Scientist: The target is an EVE domain-containing protein: MTTIDVMTTADNSASSAAHRYWLMKSEPDECSIDDALAASGATVPWTGVRNYQARNFMRDEMRIGDGVLFYHSSCPEPGIAGIAEVASGTRTDPTQFDPQSPYVDPKSSPDKPRWLLLDVKALRKTRLLSLGELREHAELANLKVLQRGNRLSITEVDKVDWDCILNLLA

The starting nanobody, numbered sequentially, is: EVQLQASGGGLVQPGGSLRLSCAASGIVSIIKWTSWYRQAPGKQREVVATITSAGRIKYQDSVEGRFTISRDMAKNTVYLQMNSLKPEDTAVYFCNAKNPYMPGFDYWGQGTQVTVSS

Structure prediction before any mutation:
Amino acid sequence: MTTIDVMTTADNSASSAAHRYWLMKSEPDECSIDDALAASGATVPWTGVRNYQARNFMRDEMRIGDGVLFYHSSCPEPGIAGIAEVASGTRTDPTQFDPQSPYVDPKSSPDKPRWLLLDVKALRKTRLLSLGELREHAELANLKVLQRGNRLSITEVDKVDWDCILNLLA
Amino acid sequence: EVQLQASGGGLVQPGGSLRLSCAASGIVSIIKWTSWYRQAPGKQREVVATITSAGRIKYQDSVEGRFTISRDMAKNTVYLQMNSLKPEDTAVYFCNAKNPYMPGFDYWGQGTQVTVSS
């Protein structure tokens, strides 16, 4: 156990202390942590977000270098399957205009696009920290993914929960 | 690489039915989107239906309710069941396999002719 590192002038304002943490849901049959790691530069465009609150998180609050829990959802064993990071700012999600895509939105137009994406870089695959196991940790009771009725595909994870989860994955 | 074998085309009368098959071989585990396209004489190729590896489905408006896309995971085959066929459905039909996360993973099968005439 090391002593607490005190950084007077370079504390939260100078480094990763300004970064935030997120949990982002992906259906593994669509894009798993393994698919993301196999992509060019281990980086995937996070397409198909069609909820305004989740889009607004990407547009207004997520920043390059923010930590990401890569969460497998809508599958037999849902849970955290990897660690990733935000790798770009936002841009237009082209799937909203692509008739081949299941995410096409005929109400969106190129001059006023409704949907955005950002890039997510997969850093590592972890053991599965399943939804069931997450629920057994009382210290994670405020984790948004555990709240009944929460359907958001992107939720914020506070630093205390992030650190707790990283320790469980170690 | 992926090879796609499309089959099942033919001549039918209006109101008839056909089932197209698109059998995939090679590196099939990383296919994310499988689509049927069609191209009528003098027209641009257009997407008719898409099914994703997650099971999401999208149809062109003109075929929704008449055509059904489905898959057999064990056979790596995607089907297009075409019911209530109309003369305007006459075209060469192509299957396409794509992974939108891997540039260059975009493969086409040979076309199969569908002709709807009395």

All structures and outcomes here are computed predictions, unverified by measurement.

Should the binder's Thr50→Ser + Lys98→Leu + Tyr101→His be considered a gain-of-binding variant?

Colleague: No, it loses much of its predicted binding. Originally, Thr50 hydrogen-bonds to the backbone of target Gln100, Lys98 grazes that glutamine, and Tyr101 rests against target Cys31, Val44 and Pro45. The variant has no reliable pose, and no single edit can be blamed. The starting nanobody remains the working design.

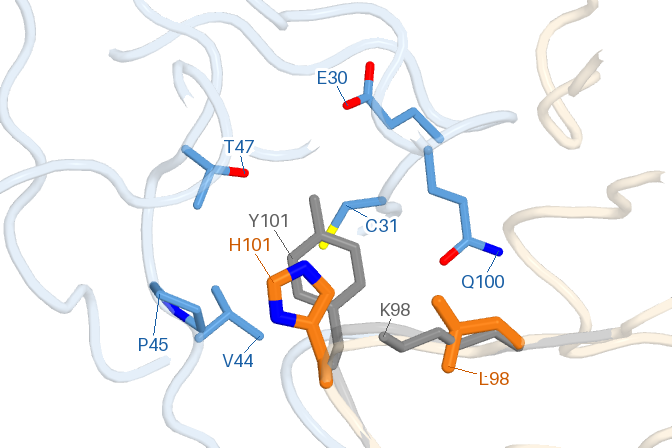
Tyr101→His and Lys98→Leu overlaid on the earlier pose near target Val44, Pro45 and Gln100, with old side chains gray, new ones orange and target residues blue. Dashes in these pictures mark polar contacts in a single prediction; the discussion ignores those that don't recur across predictions.

Scientist: Does Thr50→Asn leave binding intact?

Colleague: No, it severely impairs modelled binding. Asparagine is also polar, but may lack the geometry for threonine's hydrogen bond and packing with target Gln100. Its own contacts are uncertain.

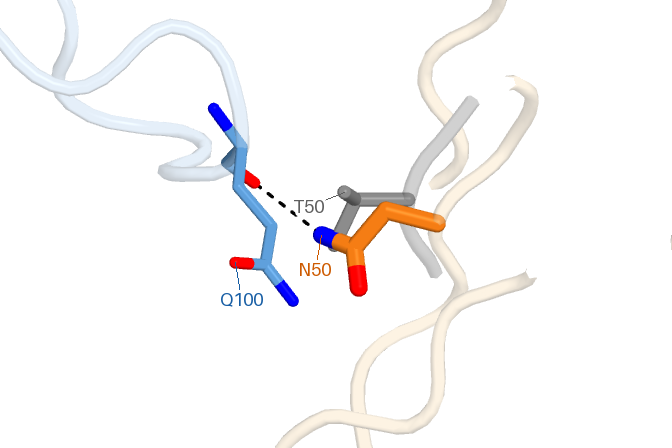
Thr50→Asn beside target Gln100.

Scientist: Is the Tyr101→Trp variant going to bind worse?

Colleague: Yes, it is predicted to. No dependable pose emerges, but the larger ring may fit poorly against target Cys31, Val44 and Pro45.

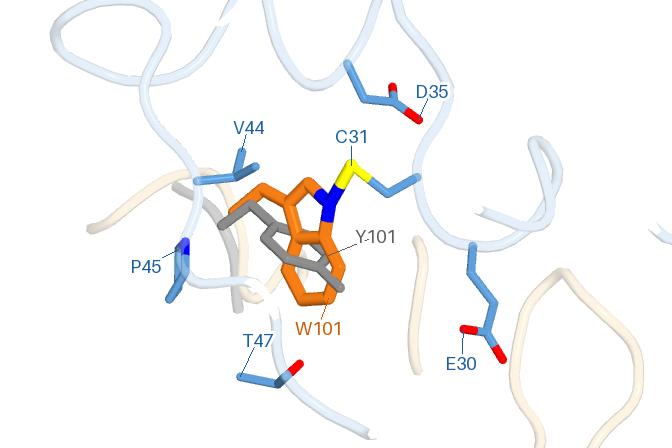
Tyr101→Trp near target Cys31, Val44 and Pro45.

Scientist: Quick sanity check on Ser35→Val + Ser53→Gly + Arg56→Tyr: gain, loss, or wash?

Colleague: A large predicted loss. The edits remove hydroxyls that bond to target Gln100 and the Asp29 backbone, plus the charge pairing with target Glu27 and Glu30. Any of these could matter.

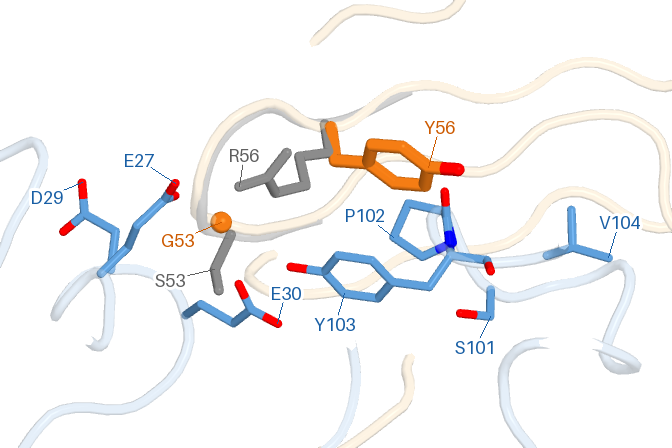
Arg56→Tyr and Ser53→Gly on the earlier pose, near target Glu27, Asp29 and Glu30.

Scientist: Claim: Trp33→Met and the working design bind about equally. True or false?

Colleague: False; the variant is expected to bind worse. This CDR1 tryptophan lies against target Gln100, Ser101 and Pro102, and flexible methionine probably cannot replace its broad, flat face.

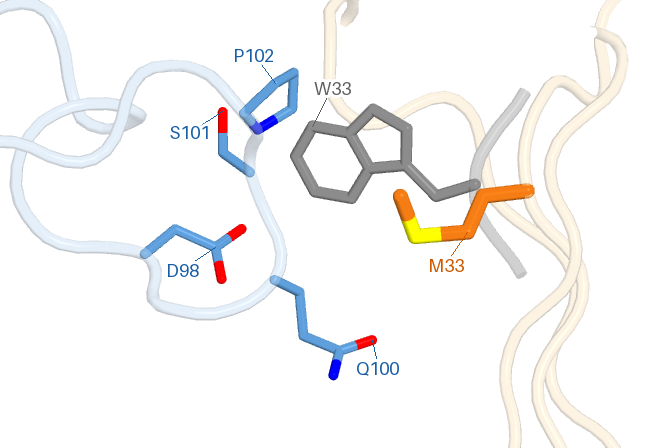
Trp33→Met beside target Gln100, Ser101 and Pro102.

Scientist: Would Ser35→Leu + Ser53→Ala + Ala54→Val help or hurt the interaction?

Colleague: Hurt, according to the prediction. Both serines lose their hydrogen-bonding groups, and valine adds bulk where alanine meets target Asp29 and Glu30. Their separate effects are unknown.

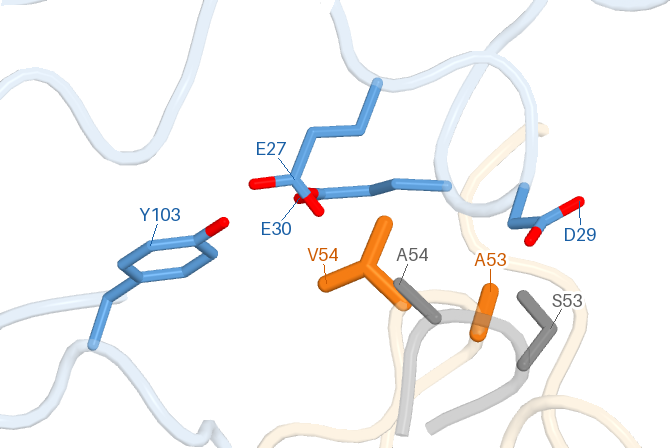
Ala54→Val and Ser53→Ala on the earlier pose, near target Asp29 and Glu30.

Scientist: Does Ser35→Tyr + Ser53→Thr count as a gain of binding?

Colleague: No, computed binding falls sharply. Threonine keeps a hydroxyl, whereas tyrosine may crowd target Gln100. That makes binder position 35 the likelier cause, though neither edit is isolated.

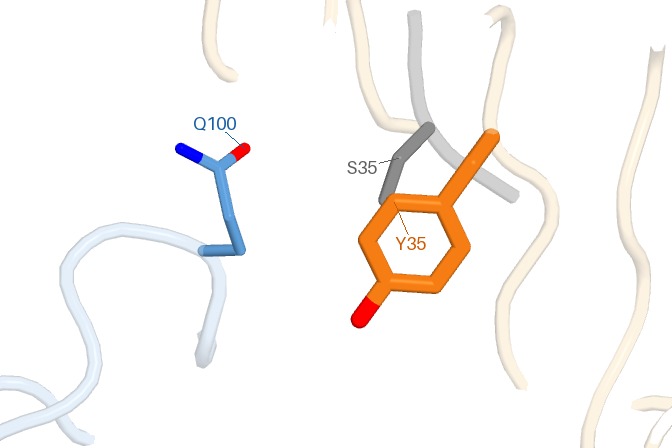
Ser35→Tyr beside target Gln100.

Scientist: Is binding intact after Tyr101→Ser?

Colleague: No, it is predicted to be badly impaired. Serine is probably too short to cover target Cys31, Val44 and Pro45. Since tryptophan also loses, this CDR3 position seems to suit a ring of tyrosine's size.

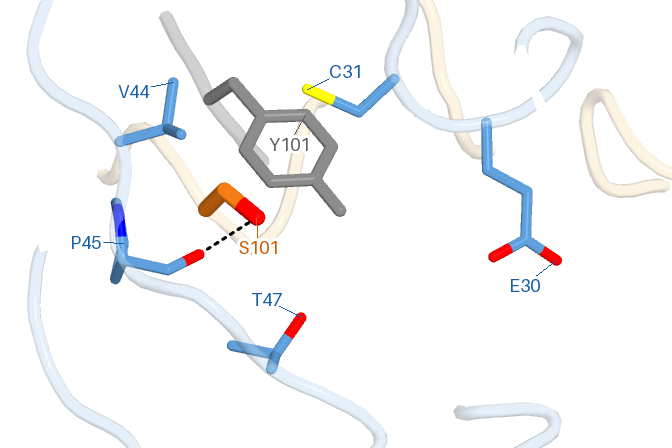
Tyr101→Ser near target Cys31, Val44 and Pro45.

Scientist: Will Ala54→Gly + Lys98→Gly bind worse?

Colleague: Yes, far worse in the model. Alanine's packing against target Asp29 and Glu30 is at stake, along with lysine's marginal contact with target Gln100. Two glycines might also loosen the binder's loops.

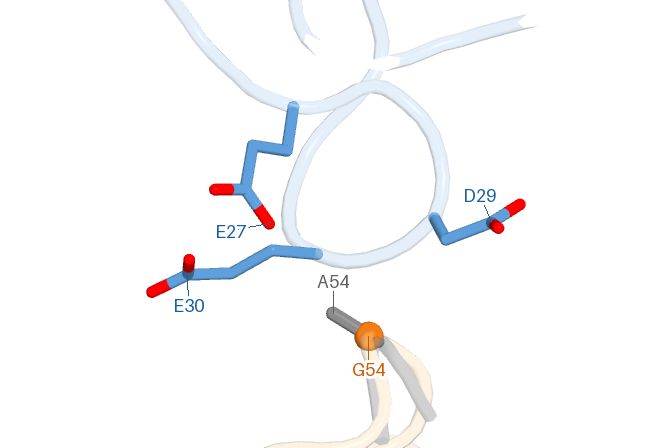
Ala54→Gly on the earlier pose, near target Glu27, Asp29 and Glu30.

Scientist: Thr52→Val: gain, loss, or wash?

Colleague: A predicted loss. Threonine sits against target Pro102, and valine is similarly shaped, so that contact doesn't explain the result.

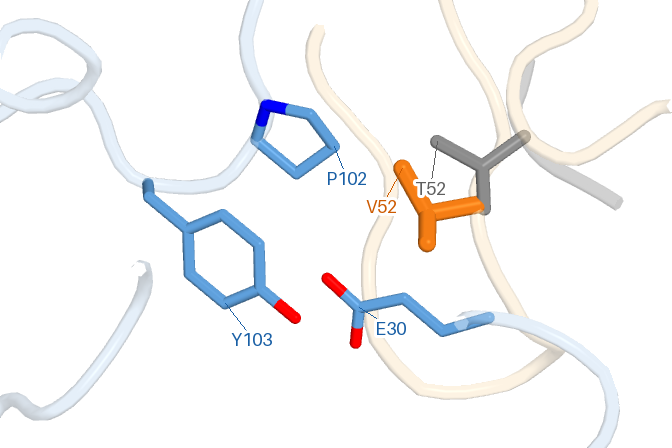
Thr52→Val near target Glu30, Pro102 and Tyr103.

Scientist: True or false: Ser35→Arg + Arg56→Met + Tyr101→Ala binds about as well as the working design.

Colleague: False; modelled binding is far worse, with no trustworthy pose. Likely contributors are bulk beside target Gln100, lost salt bridges to target Glu27 and Glu30, and the missing ring. The working design is still the starting sequence.

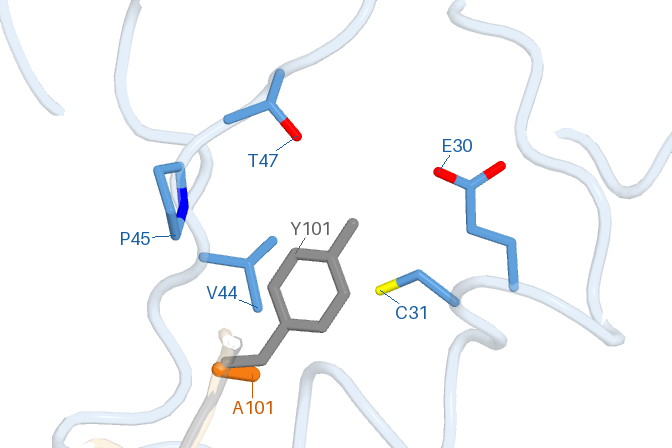
Tyr101→Ala on the earlier pose, near target Cys31, Val44 and Pro45.

Scientist: Would Ser53→Phe help or hurt?

Colleague: It helps predicted binding and becomes the working design. Serine's hydrogen bond to the backbone of target Asp29 gives way to packing against that residue, and binder Lys32 loses its bond to the target's Glu30 backbone. The larger contact surface apparently outweighs both losses.

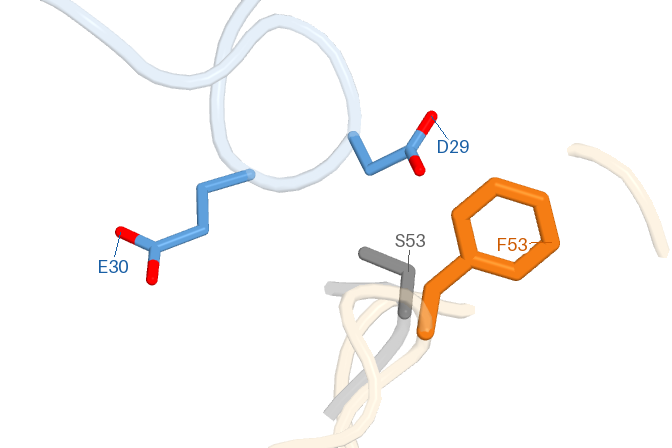
Ser53→Phe beside target Asp29 and Glu30.

Scientist: Should Lys32→Phe + Ala54→Ser + Lys58→Ser be considered a gain?

Colleague: No, expected binding drops steeply, and the edits are discarded. Lys32 forms a salt bridge with target Asp35, which phenylalanine cannot do. Ala54 and Lys58 touch target Asp29 and Val104 respectively, so those edits may contribute too.

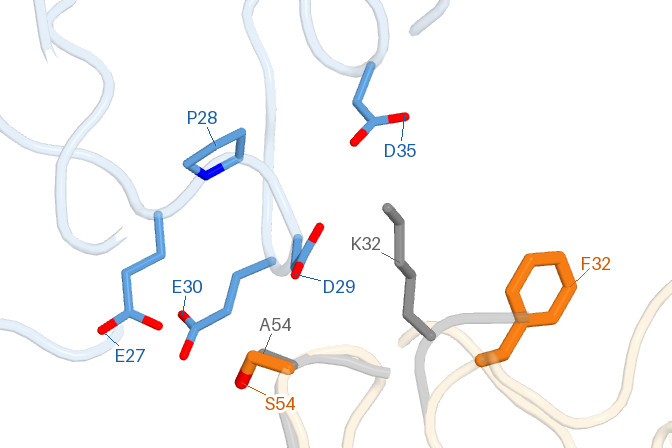
Lys32→Phe and Ala54→Ser on the earlier pose, near target Asp29, Glu30 and Asp35.

Scientist: Does Phe53→Lys + Lys58→Ile + Asp106→Asn leave binding intact?

Colleague: Yes, and it greatly improves it in the model, so all three carry forward. Ile58 keeps the contact with target Val104 and adds Pro102, plausibly a better match for these nonpolar residues. Lys53 still lies against target Asp29, bringing positive charge to an acidic loop. Binder position 106 makes no lasting contact before or after, while binder Tyr101 gains a hydrogen bond to target Thr47. No edit can be credited alone.

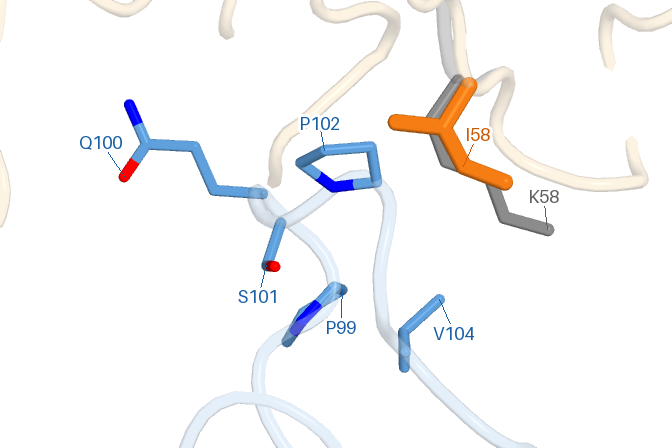
Lys58→Ile beside target Pro102 and Val104.

Scientist: Is Ile30→Arg + Arg56→Lys going to bind worse?

Colleague: No, it is predicted to bind better, and both edits stay. In the working design, Arg56 pairs with target Glu27 and hydrogen-bonds to target Tyr103. Lysine gives up that hydrogen bond but bridges both target Glu27 and Glu30, still resting against Pro102 and Tyr103. Binder position 30 has no persistent contact either way, though its added charge might suit the acidic site.

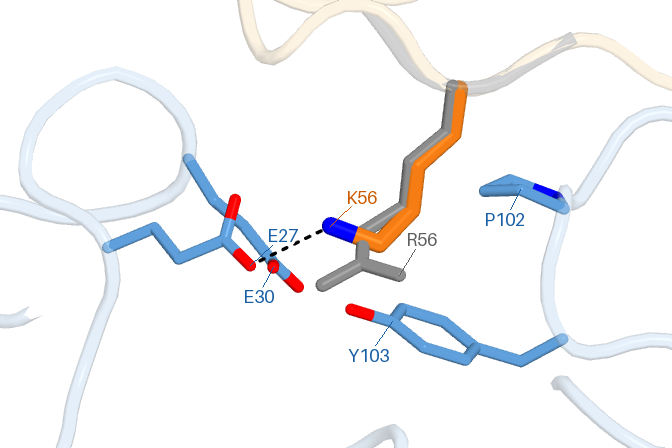
Arg56→Lys among target Glu27, Glu30, Pro102 and Tyr103.

Scientist: Which design comes out best?

Colleague: The one carrying Ile30→Arg + Ser53→Lys + Arg56→Lys + Lys58→Ile + Asp106→Asn, with a confidently modelled interface and far better predicted binding than the start: EVQLQASGGGLVQPGGSLRLSCAASGIVSRIKWTSWYRQAPGKQREVVATITKAGKIIYQDSVEGRFTISRDMAKNTVYLQMNSLKPEDTAVYFCNAKNPYMPGFNYWGQGTQVTVSS

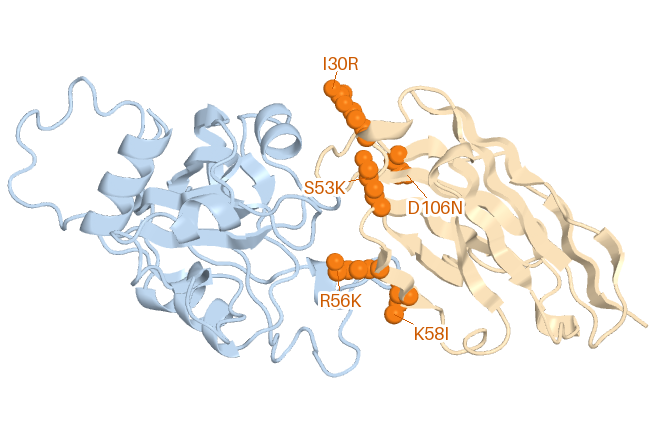
The final complex, with the target pale blue, the binder pale orange and changed side chains as orange spheres.

Scientist: What does this target want from a binder?

Colleague: The predictions favor hydrogen bonds around target Gln100, supplied by binder Ser35, Tyr37, Thr50 and Asn96. They favor positive side chains at binder positions 32 and 56, facing target Asp35, Glu27 and Glu30. For packing, they favor the binder's Trp33 and Tyr101 rings, Thr52 and probably a hydrophobic residue at 58, while position 53 accommodates larger side chains such as phenylalanine or lysine.

They argue against resizing binder Tyr101, removing the Trp33 ring, or making even the modest edits Thr50→Asn and Thr52→Val. Bulk at binder position 35, replacement of Ala54 and loss of charge at 32 or 56 also look unfavorable, though that evidence comes only from combined edits.